# Mutants of a minibinder against a bacterial HEPN domain-containing protein

Target, a bacterial HEPN domain-containing protein: MNKNELEHLAAIRIKEAEILLATDCYQGAYYLAGYALECTLKACIAKHVKEFDFPNKQLANDSYTHNLNKLLITAGLKQKLTEQENLSSDVKLNWAVVNRWSEESRYECTIGEQEAYDLFNAITDNESGILPWLKNYL

Starting minibinder: MLERVLRESAREVVERFERDGEEEIRERVRREGSLAPKFSEGDIYVRFRAYMRGDRVLPLLRIFSGDSLTIIYFPDLEAAYEFAEEVVARQ

Co-folded model of the target and the binder:
């Protein structure tokens, strides 16, 4: 899946998460919001592959992780995030919320309303959300 | 140091609830997403946040200390206020 397809998928997942929040489906909303951010991080990684015509196997293997912090490191954005966290403690706190997410949340049955809203806001907030920040690197 | 930062944050929540009407508190949550400003000292950050769903307030407390994040979710504004009062009253 290329960069543009991953960006499109991320936008779809965010829209779906928003709808699920509005209809009391908090576990689904929580999972899909985190997955949208995973897709965006993978799109950042895919940007590098386009320029060097590498075999996709190594990058595909590195992209199979669902760990958001590992994806951030693979995208080369760890230092950039640290710099942003130093400028905005809200970004720091939002990343801490986001970094609790894993794809294993699809098996989690106890995600409540507040936790789902907190994750969605940490991802999508226009001022300090992780997703708007990541879009600067696509 | 955490206890001091948390007490300062809780005191602000208590003062705001005692000063402001319920609708003023809702409007602040709609505007700011919080019950009180963020309080910090060193690597410790504490904030009572809240989200709106219709007229319902969904309050929570974020505590970040070192590399660890703790979140406490409250069922309503009254529960968050009672928690803040308990924090202020201790020691």
């Amino acid at each position: 899946m290329n960069k543009n397809e991953l960006e499109h998928l991320a936008a779809i997942r965010i829209k779906e998460a928003e709808i699920l929040l509005a209809t009391d489906c908090y576990q689904g909303a929580y999972y899909l919001a985190g997955y949208a951010l995973e897709c965006t991080l993978k799109a950042c990684i895919a940007k590098h592959v386009k320029e060097f015509d590498f075999p996709n196997k190594q990058l595909a293997n590195d992209s199979y992780t669902h760990n958001l912090n590992k994806l951030l490191i693979t995208a080369g954005l760890k230092q950039k995030l640290t710099e942003q966290e130093n400028l905005s403690s809200d970004v720091k706190l939002n990343w801490a919320v986001v970094n609790r997410w894993s794809e294993e949340s699809r098996y989690e049955c106890t995600i409540g309303e507040q936790e789902a809203y907190d994750l969605f806001n940490a991802i999508t907030d226009n001022e300090s959300g992780i997703l708007p920040w990541l879009k600067n690197y696509l | 140091m955490l206890e001091r930062v948390l007490r300062e944050s809780a005191r602000e929540v208590v003062e705001r609830f005692e000063r402001d009407g319920e609708e003023e508190i809702r409007e602040r949550v709609r505007r700011e997403g919080s019950l009180a400003p963020k309080f910090s000292e060193g690597d410790i950050y504490v904030r009572f946040r809240a989200y709106m769903r219709g007229d319902r307030v969904l309050p929570l407390l974020r505590i970040f200390s070192g590399d660890s994040l703790t979140i406490i979710y409250f069922p309503d504004l009254e529960a968050a206020y009672e928690f803040a009062e308990e924090v202020v009253a201790r020691q």

All structures and binding effects described here are computed rather than measured, and may be in error.

## Lys38Thr

What Lys38Thr produces in the starting design is tighter predicted binding. In this binder loop, lysine lies against target Ser89, hydrogen-bonds to it and forms a salt bridge with target Asp90. Threonine still touches Ser89, hydrogen-bonds to Asp90 instead and adds contact with target Leu93, whose nonpolar side chain may suit the threonine methyl group.

Elsewhere, binder Leu58 and Pro59 engage target Gln114 and binder Arg62 reaches target Val97, while binder Leu58 and Phe64 part from target Tyr117 and Leu93, respectively. The benefit may therefore not be wholly local. This mutant becomes the parent, the best design so far, on which the next mutation is made and judged.

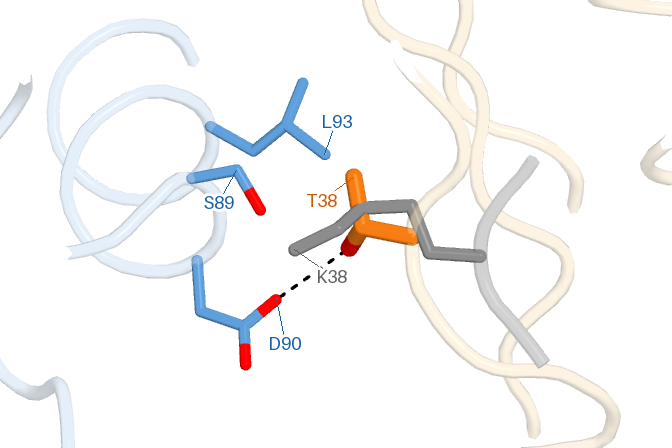
Lys38Thr, with the old side chain in gray, the new one in orange, and target Ser89, Asp90 and Leu93 in blue. Here and below, any dashes link polar atoms that lie close in one sampled model; the discussion ignores those that don't recur across predictions.

## Tyr45Leu

For the Tyr45Leu mutant, predicted binding stays about the same. On the binder's second strand, leucine covers the same target residues as tyrosine, Ser89, Lys92 and Leu93, although binder Thr38 slips away from Ser89. The ring and hydroxyl appear dispensable for covering this stretch of helix. The parent keeps Tyr45.

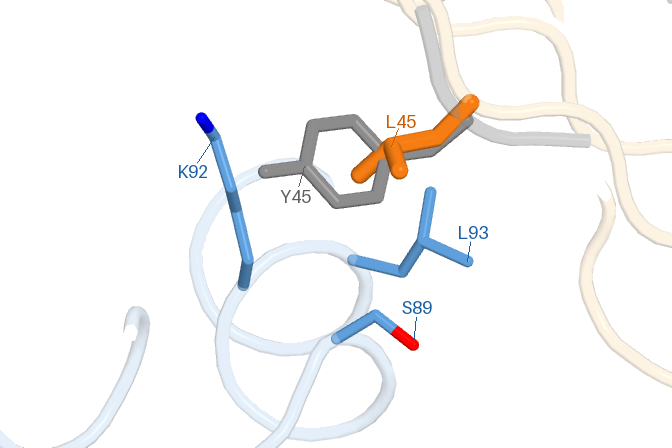
Tyr45Leu beside target Ser89, Lys92 and Leu93.

## Phe64Leu

Given Phe64Leu, binding is expected to improve. In the parent, this third-strand phenylalanine rests on target Lys92 and Ala96. Leucine holds both and also reaches target Leu93, while binder Leu58 regains target Tyr117. A smaller, more pliable hydrophobic side chain plausibly settles against the helix better than a flat ring. Leu64 is carried forward with Thr38.

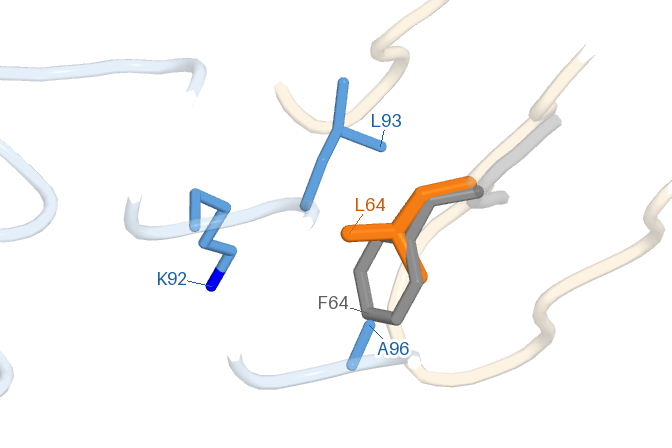
Phe64Leu beside target Lys92, Leu93 and Ala96.

## Arg47Ile

Arg47Ile produces essentially unaltered binding in the prediction. The second-strand arginine forms a salt bridge with target Asp90, which isoleucine gives up for contact with target Leu93. The nonpolar gain may offset the lost charge pair, or neither may contribute much. The mutation is not retained.

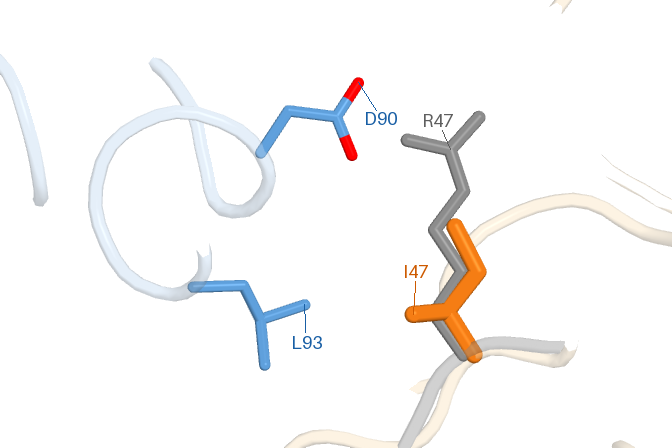
Arg47Ile with target Asp90 and Leu93.

## Leu64Glu

For the Leu64Glu mutant, predicted binding deteriorates sharply. Leucine sits against target Lys92, Leu93 and Ala96, but the glutamate mutant cannot be placed reliably on the target, so its contacts are unknown. A likely cause is the cost of stripping water from a carboxylate on a largely nonpolar patch, even with a lysine nearby. The parent keeps Leu64.

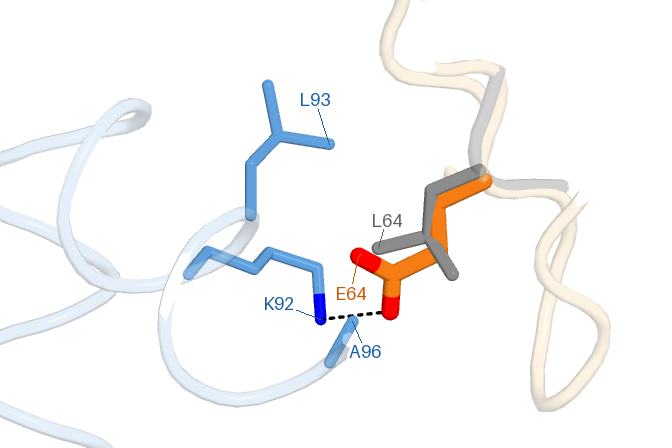
The Leu64Glu site with target Lys92, Leu93 and Ala96.

## Ile71Leu

With Ile71Leu, little change in binding is expected. Isoleucine on the binder's fourth strand only grazes target Val97, Arg100 and Asp118, whereas leucine lies against Arg100. That firmer contact brings no evident benefit, which suggests a peripheral position. Ile71 stays.

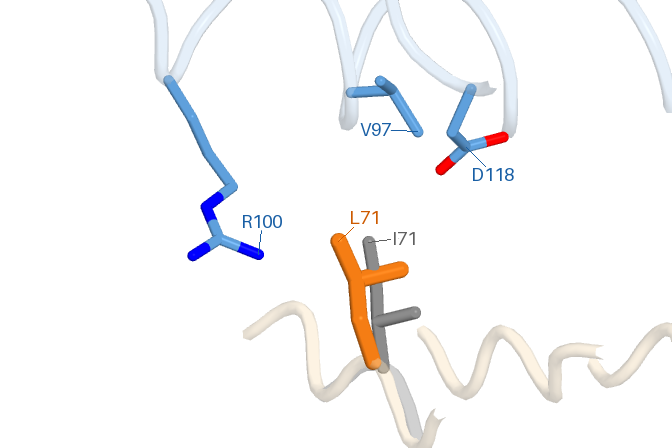
Ile71Leu near target Val97, Arg100 and Asp118.

## Leu64Val

What Leu64Val produces is much weaker predicted binding. Valine retains target Leu93 but loses Lys92 and Ala96. Nearby, binder Arg47 comes to rest on Leu93, and binder Arg62 trades its packing on that residue for a hydrogen bond to its backbone. Valine is hydrophobic but a carbon shorter than leucine, and apparently cannot span the patch. The parent is unchanged.

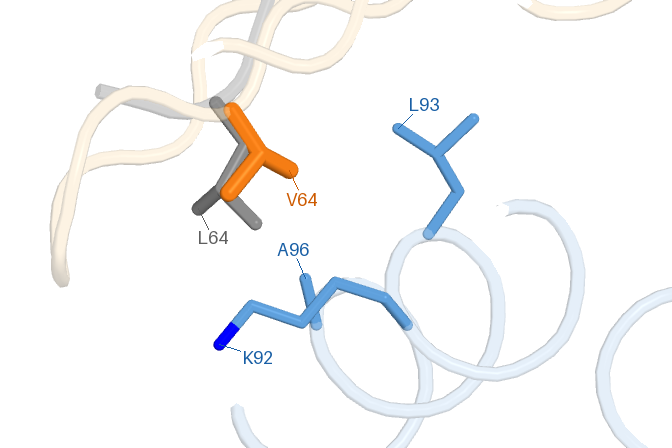
Leu64Val beside target Lys92, Leu93 and Ala96.

## Leu64Ile

For the Leu64Ile mutant, modelled binding falls off steeply. Isoleucine touches target Lys92, Leu93 and Ala96 just as leucine does, and binder Arg47 gains contact with Leu93, so the contacts do not explain the loss. Isoleucine and valine both branch at the beta carbon, next to the backbone, and the site may prefer the more distant branch of leucine. Leu64 is retained.

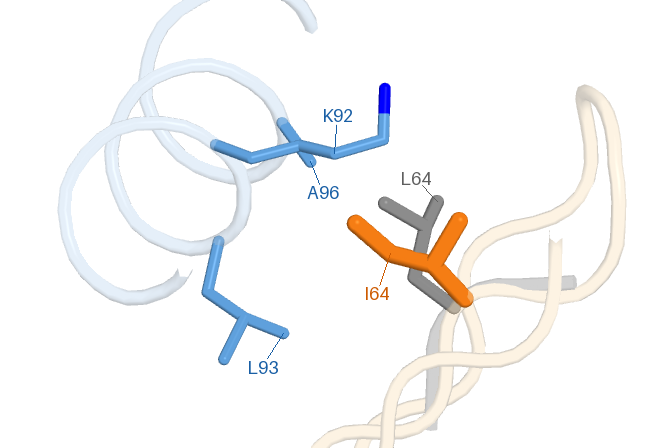
Leu64Ile beside target Lys92, Leu93 and Ala96.

## Tyr73Phe

Given Tyr73Phe, the expected binding is close to the parent's. Either ring on the fourth strand lies against target Gln114 and Glu115, suggesting that the hydroxyl adds little. Target Tyr117 loses a hydrogen bond from binder Arg53 and contact with binder Leu58, at no apparent cost. The parent keeps Tyr73.

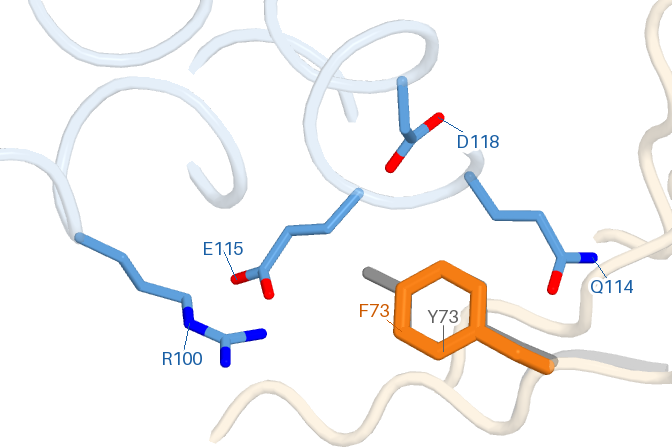
Tyr73Phe with target Arg100, Gln114, Glu115 and Asp118.

## Leu69Tyr

Leu69Tyr produces far weaker computed binding. Both side chains reach from the fourth strand to target Ala96, Val97 and Arg100. Binder Arg62, however, leaves Val97 and hydrogen-bonds to the backbone of target Leu93. The larger, more polar ring may crowd a space suited to leucine, although the contact changes alone hardly account for so large an effect. The mutation is dropped.

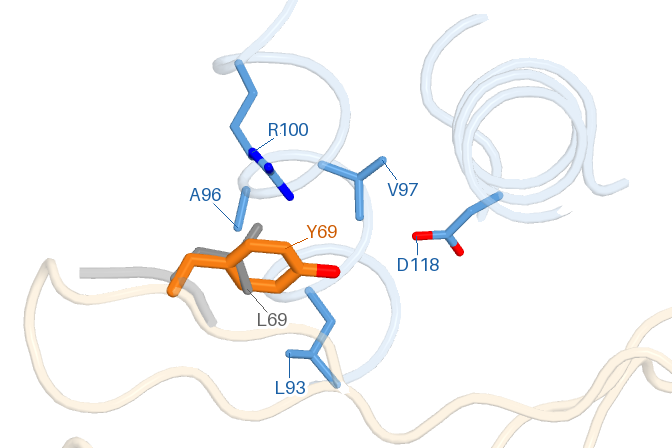
Leu69Tyr with target Leu93, Ala96, Val97, Arg100 and Asp118.

## Tyr45Ile

For the Tyr45Ile mutant, binding is predicted to persist largely unchanged. Isoleucine preserves tyrosine's contacts with target Ser89, Lys92 and Leu93, and binder Thr38 again loses Ser89. Unlike binder position 64, this position seems to accept beta branching, along with a range of sizes. Tyr45 remains in the parent.

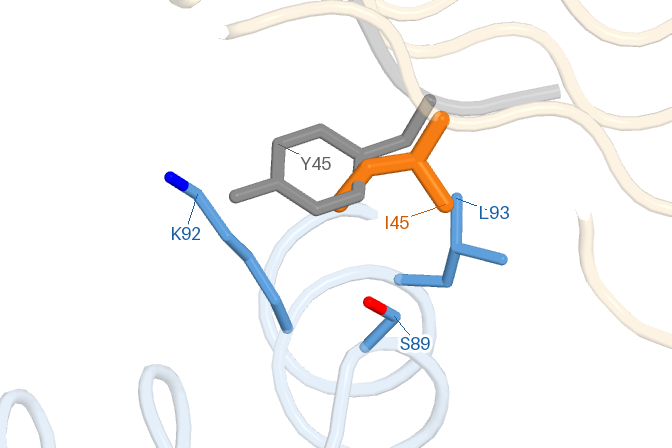
Tyr45Ile beside target Ser89, Lys92 and Leu93.

## Leu69Lys

Given Leu69Lys, binding is expected to be greatly diminished. The parent's leucine covers target Ala96, Val97 and Arg100, whereas no trustworthy model of the complex emerges with lysine. A positive charge would presumably be unwelcome both against the nonpolar residues and beside the arginine. Together with the tyrosine result, this points to a need for moderate size and no charge. Leu69 stays.

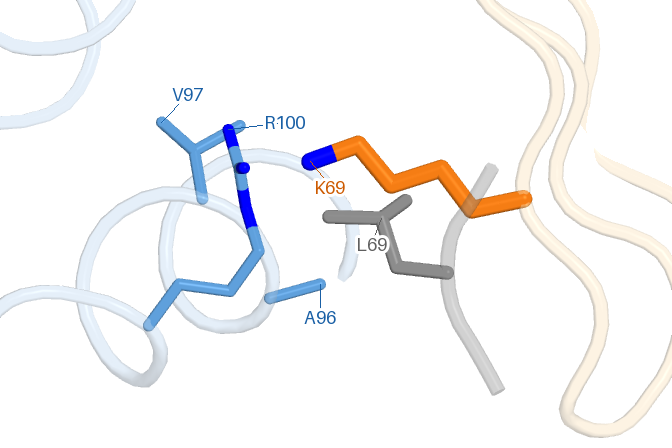
The Leu69Lys site with target Ala96, Val97 and Arg100.

## Gly33His

What Gly33His produces is tighter modelled binding. The glycine, in a binder loop, has no persistent contact with the target, and histidine merely brushes target Asn121. Elsewhere, binder Arg49 gains a salt bridge with target Asp118, and binder Arg53 loses its hydrogen bond to target Tyr117. So light a touch explains little, and the effect may be indirect, since replacing glycine restricts a loop and could reposition neighboring side chains. His33 joins Thr38 and Leu64 in the parent.

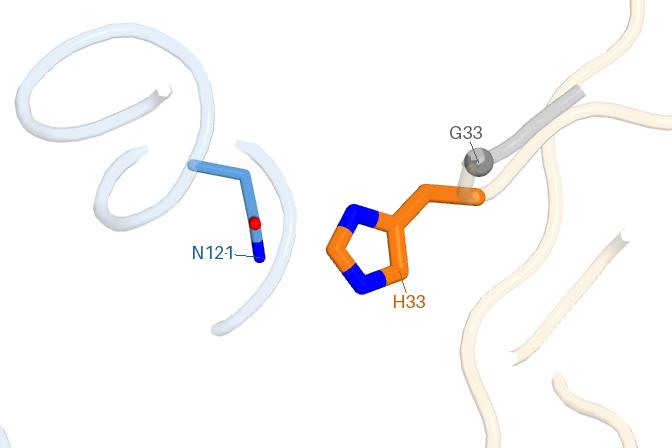
Gly33His near target Asn121.

## Arg47Lys

For the Arg47Lys mutant, predicted binding holds roughly steady. Lysine conserves the positive charge and the salt bridge with target Asp90, and adds contact with target Leu93. Having both interactions does no better than having either alone, which suggests that this position has little influence. The parent keeps Arg47.

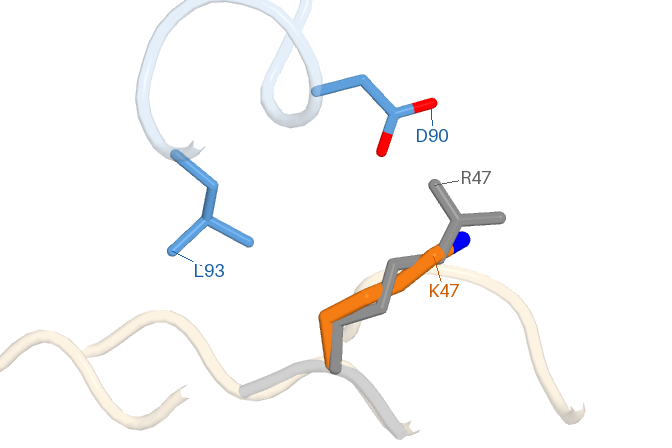
Arg47Lys with target Asp90 and Leu93.

## Leu64Ile in the His33 parent

With Leu64Ile made in the parent carrying His33, much weaker binding is again expected. Isoleucine still meets the same target residues as leucine, Lys92, Leu93 and Ala96, and nothing shifts elsewhere, so the contacts offer no explanation. A loss in both backgrounds supports the inference that side-chain shape matters here. Leu64 is retained.

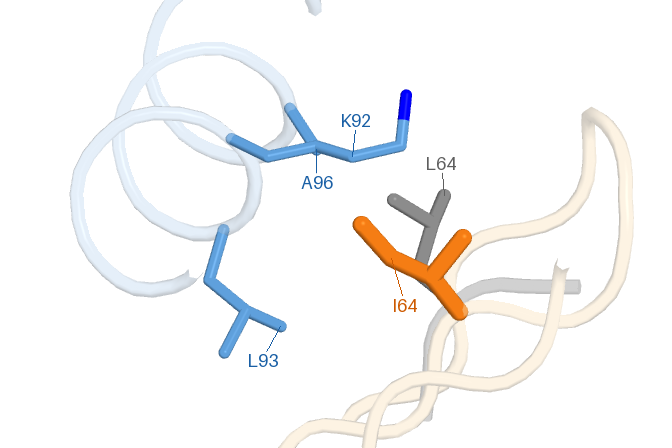
Leu64Ile with target Lys92, Leu93 and Ala96.

## Tyr51Leu

Tyr51Leu produces no clear change in predicted binding. The second-strand tyrosine lies against target Tyr117, Asp118 and Asn121 and hydrogen-bonds to Asp118, while leucine keeps only Tyr117 and Asn121.

Other contacts are redistributed. Binder Thr38 gains a hydrogen bond to target Ser89 and leaves target Leu93, which binder Arg47 now touches, and binder Arg53 hydrogen-bonds to the backbone of target Leu21. Binder Pro59 and Leu60 lose target Gln114 and Asp118, respectively. These gains and losses may roughly cancel, and Tyr51 stays.

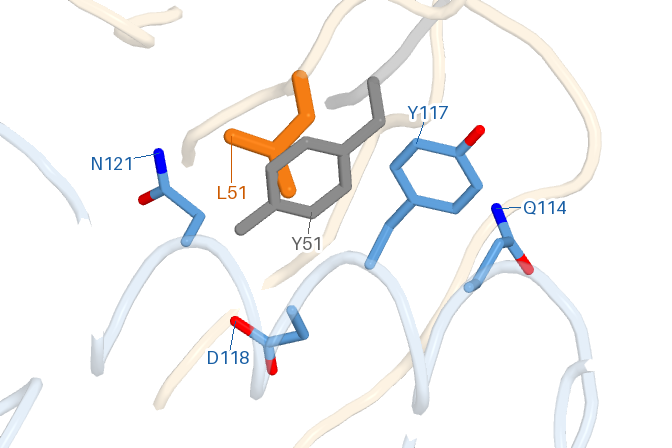
Tyr51Leu with target Gln114, Tyr117, Asp118 and Asn121.

## Phe74Leu

Given Phe74Leu, binding is expected to be essentially unaltered. This fourth-strand residue hydrogen-bonds to target Gln114 through its backbone, and leucine does the same, which probably explains why the side-chain swap matters little. The mutation is not carried forward.

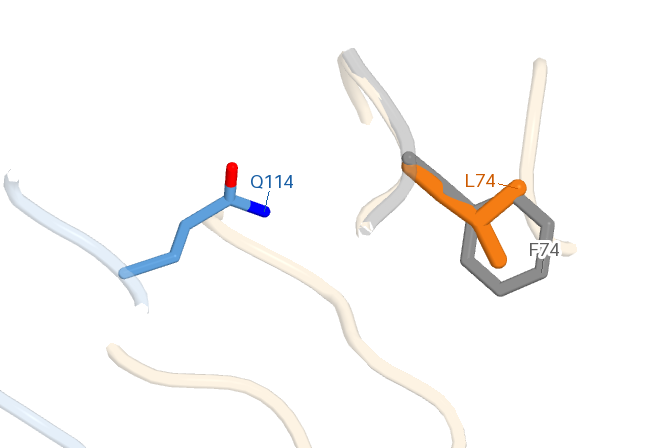
Phe74Leu near target Gln114.

## Resulting design

The best design of the series carries Gly33His, Lys38Thr and Phe64Leu, and its predicted binding is far better than that of the starting minibinder.

Its sequence is: MLERVLRESAREVVERFERDGEEEIRERVRREHSLAPTFSEGDIYVRFRAYMRGDRVLPLLRILSGDSLTIIYFPDLEAAYEFAEEVVARQ

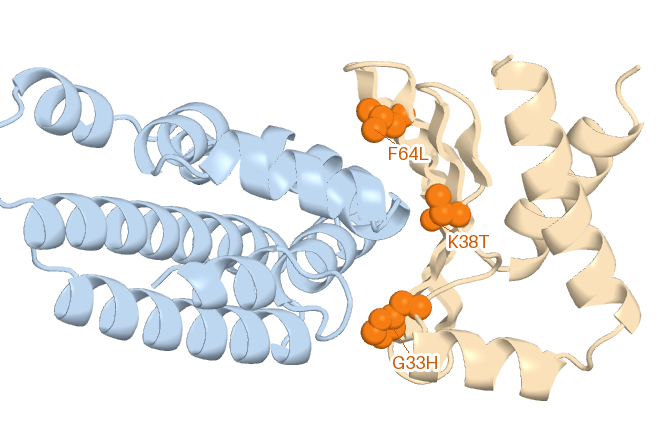
The whole complex, with the target in pale blue, the binder in pale orange, and the side chains introduced by Gly33His, Lys38Thr and Phe64Leu as orange spheres.

## What the predictions favor

In the confidently modelled interface, binder strands lie across a mostly helical target surface. The most demanding positions tested are binder 64, facing target Lys92, Leu93 and Ala96, and binder 69, facing target Ala96, Val97 and Arg100. The predictions favor leucine at both. In the binder loops, they prefer threonine to lysine at 38, where it combines a hydrogen bond with nonpolar contact, and histidine to glycine at 33, possibly for indirect reasons.

Binder arginines meet the target's acidic residues: Arg47 pairs with Asp90, Arg49 and Arg62 with Asp118, Arg53 with Asp24 and Glu113, and Arg56 with Glu113. Only Arg47 is varied here, and its charge appears dispensable, so the importance of the others is untested. Binder positions 45, 51 and 73 supply packing and accept the nonpolar replacements tried, as does the peripheral position 71, while binder Pro59 and Phe74 hold target Gln114 through backbone hydrogen bonds.

The predictions argue most strongly against glutamate or the beta-branched valine and isoleucine at binder position 64, and against lysine or a bulky tyrosine at binder position 69. This part of the target appears to want uncharged, aliphatic side chains with the reach and shape of leucine.